# Side-chain replacements in a nanobody against a putative Se/S carrier domain

The target was a bacterial putative Se/S carrier protein-like domain-containing protein.

Target sequence: MSEYGIVLFDTTQAAIKAEKALDQAGIKTKLIPVPRHISANCGISLRFDVTLIAVVESELAAKGVPVSAVLPLEQT

Starting nanobody, numbered sequentially rather than by an antibody scheme: QLQLVESGGGLVQAGGSLRLSCTASGSTYLFGWFRQGPGKEREFVAVIFSYGGRIYYVDSVKGRFTISRDNAKNTLYLQMNSLKSEDTAVYYCAAQDDGDDIEMYWGKGTRVTVSS

Co-folded model of the target and the binder:
């Protein structure tokens, strides 16, 4: 039963910085387009295992990466 | 495909200590502990990433709990000191394998009860 979390960003620059920071910390993510049921806007988001929301939040805050949201991902 | 088996749960008085163990059926990348208290959502407790990787703790256990791993034995430990009634929960071992997959594998859980 795999469920995902997602990180949303206001800018592509923030998404790239986040992916790099999480990779350097060893936290596995996948870059995906923002799912259409979440936003009509085009963009890049990061998908990760939903149980790691607190870990992802902690790391991005420690690295000063601005995020729009970190939340559970609904099935598309 | 990883199978995880927890042990070490039990009843302990507040202020006491307990050590949890979890043995994995194969090599792990992320290895960690989560817990679900009565009437609560499952919460992250502590995770440790592969070989010299970062360790993360939830704020409520910092300074009291210590996570460690023995990669030769595929075993994860959680040393829980200065236990509080709020630590009462089923503790679950969780892991990722060494592949590119972001999926988590879970144990069945071990119950920890902290009495006042």
């Amino acid at each position: 039963m795999s469920e995902y979390g997602i990180v949303l960003f206001d800018t592509t620059q923030a998404a790239i910085k986040a992916e790099k920071a999480l990779d350097q910390a060893g936290i596995k993510t996948k870059l995906i387009p923002v799912p259409r049921h979440i936003s009509a806007n085009c963009g890049i988001s990061l998908r990760f295992d939903v149980t790691l929301i607190a870990v992802v939040e902690s790391e991005l805050a420690a690295k000063g990466v601005p995020v729009s949201a970190v939340l559970p991902l609904e099935q598309t | 495909q990883l199978q995880l088996v927890e042990s070490g749960g039990g009843l302990v008085q507040a202020g006491g200590s307990l050590r949890l163990s979890c043995t994995a059926s194969g090599s792990t990348y992320l290895f960690g502990w989560f817990r679900q208290g009565p009437g609560k959502e499952r919460e992250f407790v502590a995770v440790i990433f592969s070989y010299g990787g970062r360790i993360y703790y939830v704020d409520s256990v910092k300074g009291r709990f210590t996570i460690s791993r023995d990669n030769a034995k595929n075993t994860l430990y959680l040393q829980m000191n200065s236990l509080k009634s709020e630590d009462t929960a089923v503790y679950y071992c969780a892991a990722q394998d060494d592949g590119d997959d972001i999926e988590m594998y879970w144990g069945k859980g071990t119950r920890v009860t902290v009495s006042s």

Nothing was measured in the laboratory: all structures were computed, and each effect was judged from how a model rated the predicted interface.

## CDR3 and the target's N-terminus

The first step put glutamate in place of Asp98, a residue in the binder's third variable loop (CDR3) that only grazed target Lys28. The variant scored level with the starting design, which remained the current lead. Glutamate made the same marginal contact, so a longer side chain of the same charge apparently added little.

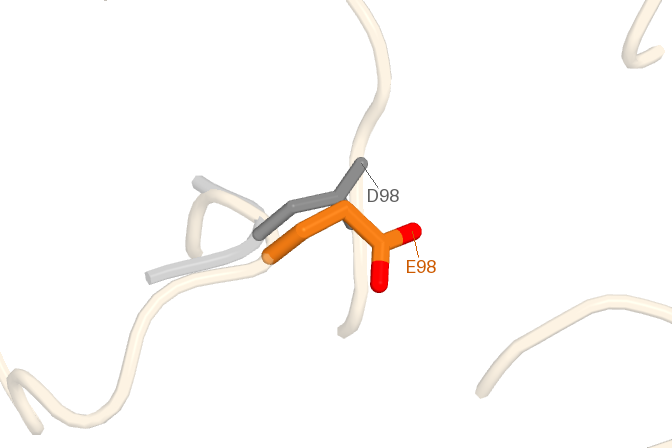
Glutamate (orange) in place of Asp98 (gray), with no target residue (blue in the close-ups) near enough to be drawn. The close-ups each come from a single predicted structure, whose polar contacts are dashed; the description keeps to bonds found in a majority of the models.

Next came leucine in place of Glu103, a CDR3 residue that had hydrogen-bonded to target Ser2. This variant came out ahead in the prediction and became the current lead. Leu103 rested against target Glu3, Tyr4 and Asp49, suggesting that covering the ring and the carbon portions of these residues was worth more than the hydrogen bond. Removing a negative charge beside two acidic residues may also have helped. Elsewhere, binder Phe49 shifted from target Gly26 toward Ala25 and Glu59, binder Tyr51 reached Gly26, and binder Tyr29 lost its hydrogen bond to the Gly26 backbone.

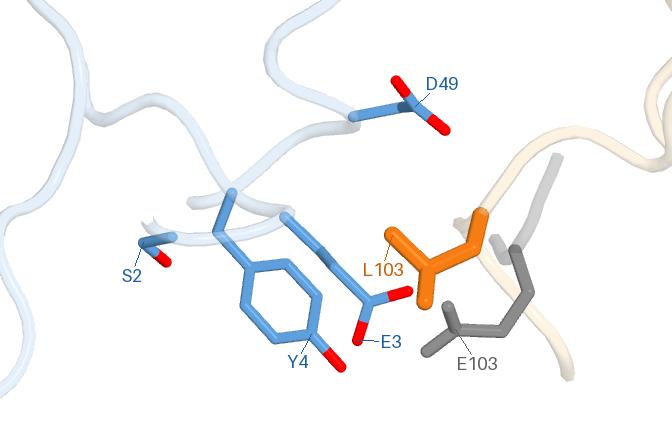
Leucine in place of Glu103, with target Ser2, Glu3, Tyr4 and Asp49.

Glycine in place of Leu103 then removed the side chain lying against target Glu3, Tyr4 and Asp49. It scored below the current lead, and leucine stayed. Gly103 only brushed Ser2 and Asp49, and the shifted contacts elsewhere returned to their starting pattern. Since glycine also lacked a charge, leucine's advantage probably depended on its nonpolar bulk.

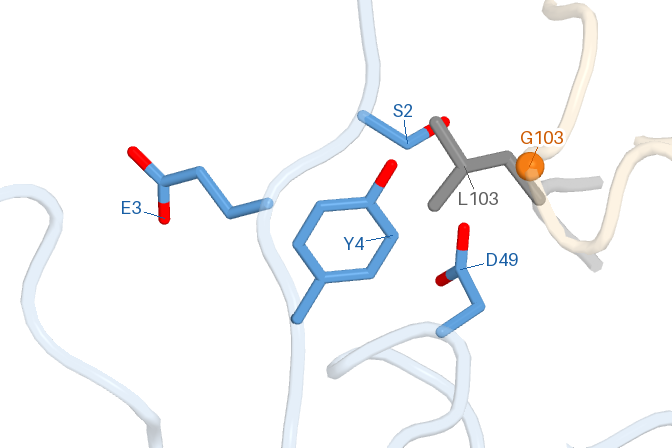
Glycine in place of Leu103, with target Ser2, Glu3, Tyr4 and Asp49.

## Contacts around target Lys28, Asp49 and Glu59

In CDR1, asparagine was tried in place of Tyr29, which lay against target Gly26 and Lys28. The prediction was essentially unchanged, and tyrosine was retained. Asn29 found no consistent partner on the target, implying that the tyrosine contacts had contributed little.

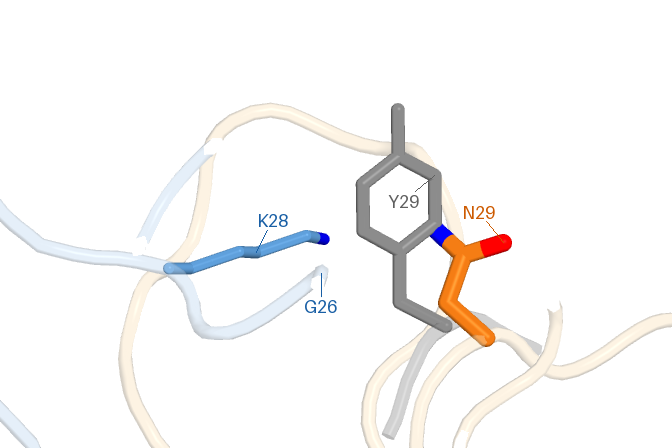
Asparagine in place of Tyr29, with target Gly26 and Lys28.

The next step put valine in place of Arg54 in CDR2. The arginine had leaned on target Glu59 and formed a salt bridge with it, while sitting near the like charge of target Lys63. The variant came out far behind in the prediction and was dropped. It could not be placed reliably on the target, which suggested that the salt bridge, impossible for a short neutral side chain, outweighed any repulsion from Lys63.

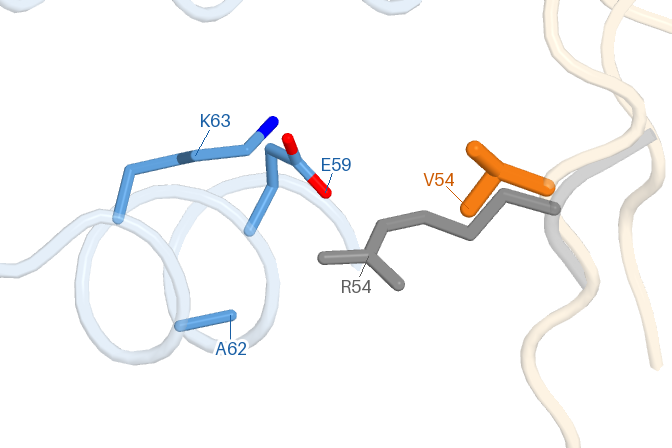
Valine in place of Arg54, with target Glu59, Ala62 and Lys63.

Threonine in place of Ile102 altered a CDR3 side chain nestled among target Tyr4, Lys28, Thr29, Arg47 and Phe48. This design scored far below the current lead and was set aside. No dependable arrangement of the complex emerged. Threonine is branched like isoleucine but smaller and more polar, so it probably filled this site on the target's strands poorly.

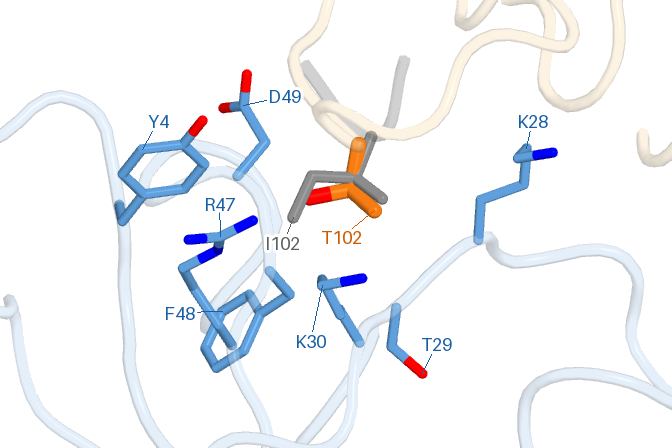
Threonine in place of Ile102, with target Tyr4, Lys28, Thr29, Lys30, Arg47, Phe48 and Asp49.

Tryptophan was then put in place of Gly99, whose backbone hydrogen-bonded to target Lys28. The variant came out behind, so glycine was kept. The hydrogen bond survived and the large ring gained no partner, leaving the loss unexplained by contacts. One possibility is that this part of CDR3 benefited from glycine's flexibility.

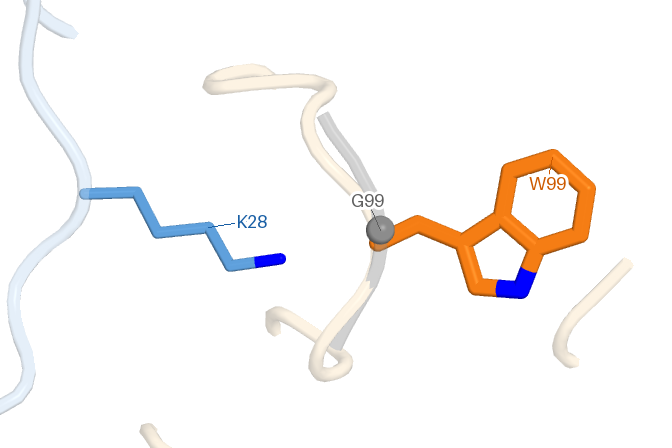
Tryptophan in place of Gly99, with target Lys28.

Further along CDR3, histidine went in place of Met104, which touched target Asp49 and Leu52 and hydrogen-bonded to Asp49 through its own backbone. The prediction put this variant far behind the current lead, and it was discarded. Its position on the target was uncertain. A rigid, polar ring may have been unable to settle against Leu52 as the flexible, nonpolar methionine had.

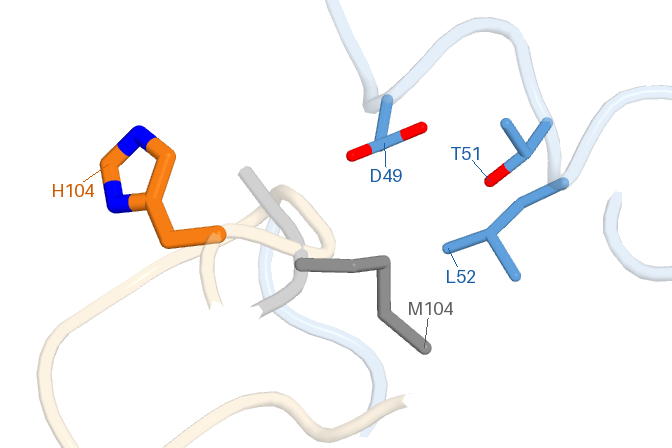
Histidine in place of Met104, laid onto the earlier design's pose, with target Asp49, Thr51 and Leu52.

## The target helix bearing Val55 and Glu59

Just beyond CDR2, histidine was tried in place of Tyr56, which contacted target Ser58 and Glu59 and hydrogen-bonded to the latter. The two designs scored about equally, and the current lead stood. His56 hydrogen-bonded to both residues and stayed against Ser58, so another ring able to donate a hydrogen bond seemed an adequate substitute.

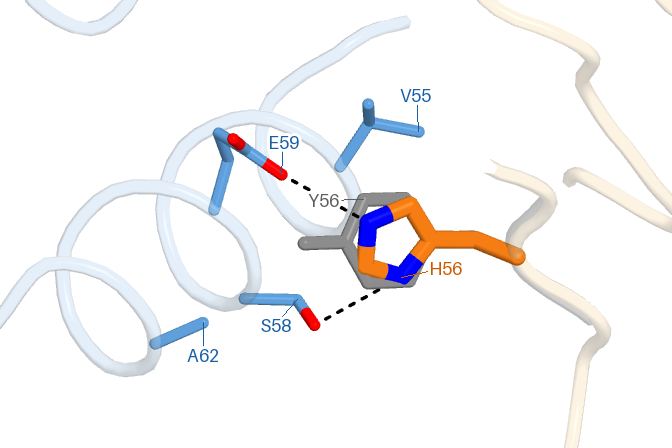
Histidine in place of Tyr56, with target Val55, Ser58, Glu59 and Ala62.

On the strand leading into CDR2, tryptophan went in place of Val47, a small side chain touching target Val55. It scored far below the current lead and was not carried forward. The model found no convincing placement for the binder, plausibly because the bulky indole could not fit where valine had met the helix.

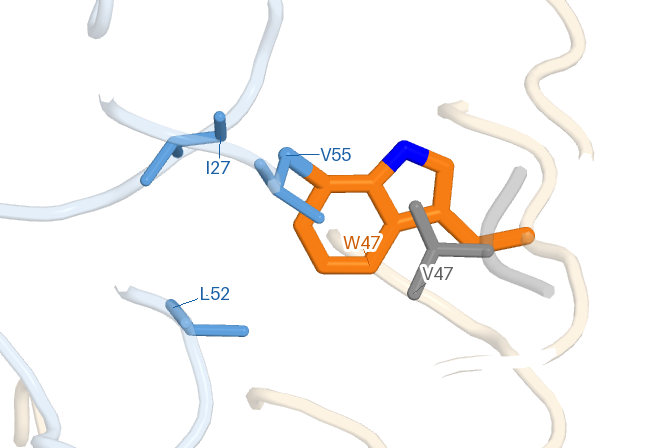
Tryptophan in place of Val47, with target Ile27, Leu52 and Val55.

Aspartate in place of Tyr56 again changed the residue that lay along target Ser58 and hydrogen-bonded to Glu59. This variant came out far behind in the prediction, and tyrosine remained. There was no trustworthy complex to inspect. Unlike tyrosine or histidine, aspartate offered neither a ring nor a side-chain hydrogen-bond donor, and its negative charge was probably repelled by Glu59.

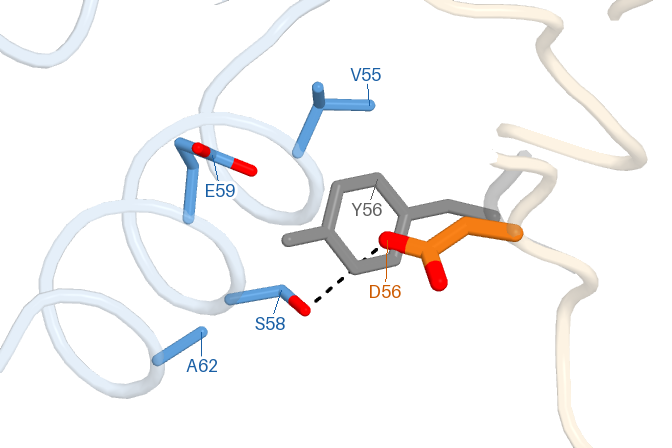
Aspartate in place of Tyr56, with target Val55, Ser58, Glu59 and Ala62.

## The target segment from Asp23 to Lys28

Back in CDR1, aspartate was put in place of Tyr29, the ring resting on target Gly26 and Lys28. The result was roughly a tie, leaving the current lead as it was. Asp29 formed a salt bridge with Lys28, but binder Phe49 and Arg54 no longer pressed against target Glu59, and binder Tyr51 left Gly26. These losses may have offset the new charge pair, or the pair may have been worth little.

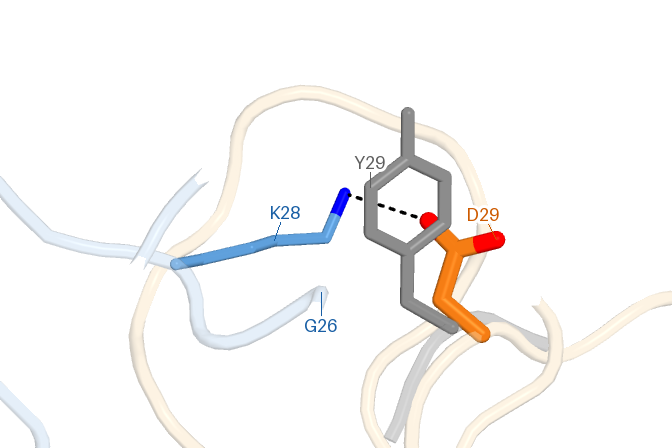
Aspartate in place of Tyr29, with target Gly26 and Lys28.

Histidine in place of Phe49 changed a CDR2 ring that touched target Ala25, Ile27, Val55 and Glu59. It scored on a par with the current lead and was not adopted. His49 kept only the Ala25 contact and added a hydrogen bond to that residue's backbone, apparently an even trade for the broader nonpolar contact.

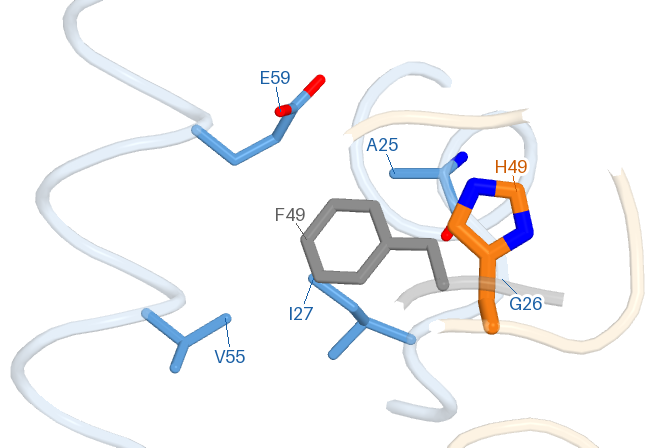
Histidine in place of Phe49, with target Ala25, Gly26, Ile27, Val55 and Glu59.

The following step put arginine in place of Tyr29, still lying against target Gly26 and Lys28. The variant scored above the current lead and replaced it. Arg29 kept both contacts, hydrogen-bonded to the backbones of target Asp23 and Gly26, and formed a salt bridge with Asp23. The backbone of binder Asp101 also gained a hydrogen bond to Lys28. Length and positive charge probably let arginine engage Asp23, which tyrosine, asparagine and aspartate had not done.

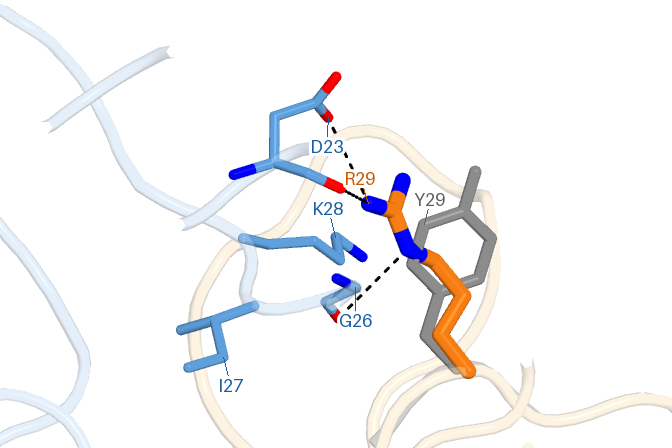
Arginine in place of Tyr29, with target Asp23, Gly26, Ile27 and Lys28.

Asparagine was next tried in place of Phe49, which now touched target Ala25, Ile27 and Val55. It came out ahead in the prediction and was carried forward with Arg29 and Leu103. Asn49 sat against Ala25 and hydrogen-bonded to its backbone, while binder Leu30, Phe44 and Arg54 gained contacts with target Ile27, Ala54 and Ala25, respectively. Arg29 lost its Gly26 contact and its hydrogen bonds to the target backbone but kept its salt bridge. Histidine had made the same Ala25 bond without benefit, so that bond alone was an unlikely explanation. The smaller asparagine may have let its neighbors settle closer, although the two replacements were tested in different leads.

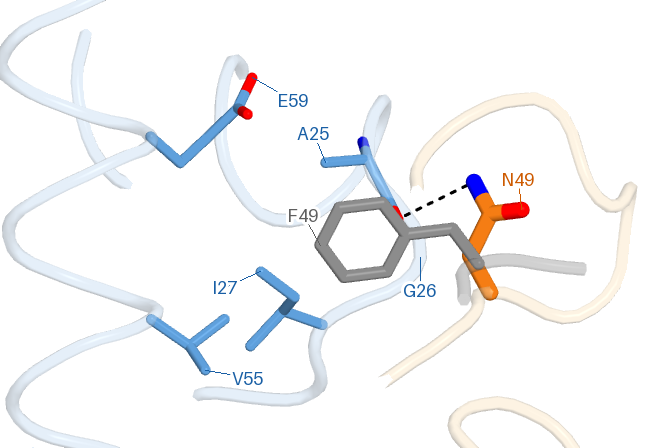
Asparagine in place of Phe49, with target Ala25, Gly26, Ile27, Val55 and Glu59.

## CDR3 against the target's strands

Asparagine in place of Leu103 brought a polar side chain of similar size to the position contacting target Glu3, Tyr4 and Asp49. The design scored below the current lead, which kept its leucine. Asn103 touched and hydrogen-bonded to Tyr4 but lost the other partners. As with glutamate, a hydrogen bond seemed a poor substitute for nonpolar coverage of this patch.

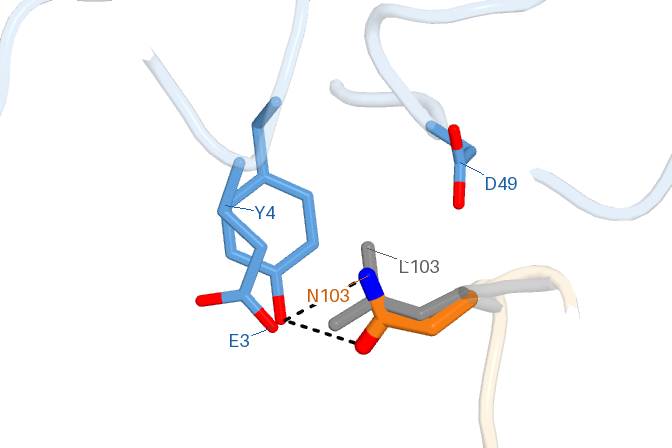
Asparagine in place of Leu103, with target Glu3, Tyr4 and Asp49.

Glutamine then went in place of Ile102, by now surrounded by target Tyr4, Lys28, Thr29, Lys30, Arg47 and Phe48. In the prediction it came out behind, and isoleucine stayed. Gln102 still lay along Lys28, Thr29 and Lys30 and hydrogen-bonded to Arg47, but it no longer met Tyr4 or Phe48. Together with the threonine result, this pointed to a need for hydrophobic contact with those aromatic residues.

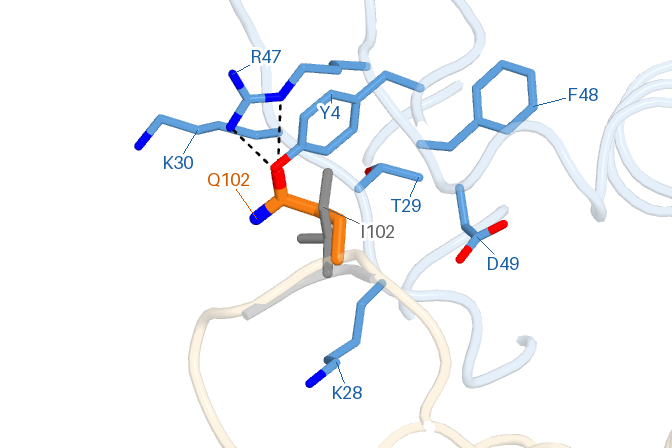
Glutamine in place of Ile102, with target Tyr4, Lys28, Thr29, Lys30, Arg47, Phe48 and Asp49.

Near the start of CDR3, aspartate was put in place of Gln96, which touched target Lys28 and hydrogen-bonded to its backbone. The variant scored about level with the current lead and was not taken up. Asp96 kept the contact without the hydrogen bond, and binder Arg29 lost touch with Lys28. Neither lost interaction appeared essential.

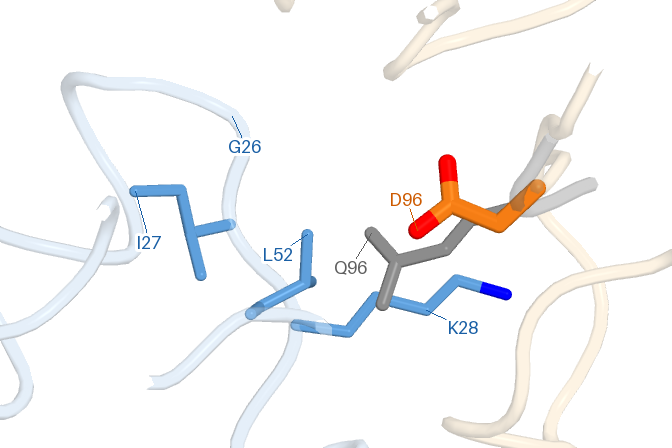
Aspartate in place of Gln96, with target Gly26, Ile27, Lys28 and Leu52.

## The whole interface

The best design overall carried arginine in place of Tyr29, asparagine in place of Phe49 and leucine in place of Glu103. It scored far above the starting nanobody, and its interface was predicted with confidence.

Final sequence: QLQLVESGGGLVQAGGSLRLSCTASGSTRLFGWFRQGPGKEREFVAVINSYGGRIYYVDSVKGRFTISRDNAKNTLYLQMNSLKSEDTAVYYCAAQDDGDDILMYWGKGTRVTVSS

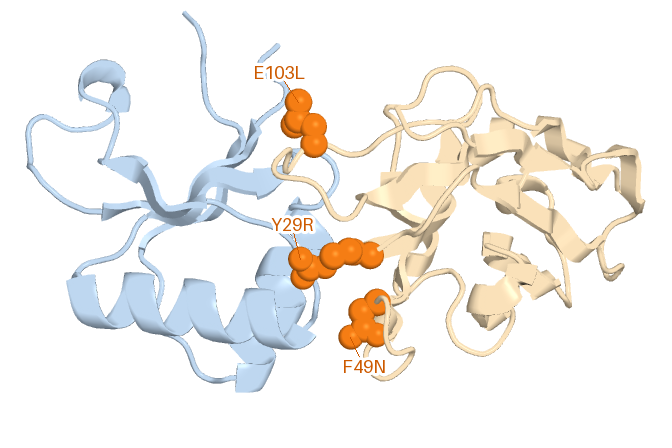
The whole final complex, with the target pale blue, the binder pale orange and the side chains that differ from the start as orange spheres.

The predictions favored a hydrophobic run in CDR3: isoleucine at binder position 102 against target Tyr4 and Phe48, leucine at 103 across Glu3, Tyr4 and Asp49, and methionine at 104 against Asp49 and Leu52. Along the target helix, they favored a small nonpolar residue at binder position 47 facing Val55, with arginine at 54 and a hydrogen-bonding ring, tyrosine or histidine, at 56 facing Glu59. They also preferred arginine at binder position 29, within reach of target Asp23, and the compact, polar asparagine at 49 beside target Ala25.

Binder positions 96 and 98 tolerated the acidic replacements tried, but no new acidic side chain near target Lys28 brought a gain. The changes to avoid, according to the predictions, were polar side chains at binder positions 102 to 104, loss of the side chain at 103, tryptophan's bulk at 47 or 99, a short neutral residue at 54 and a negative charge at 56.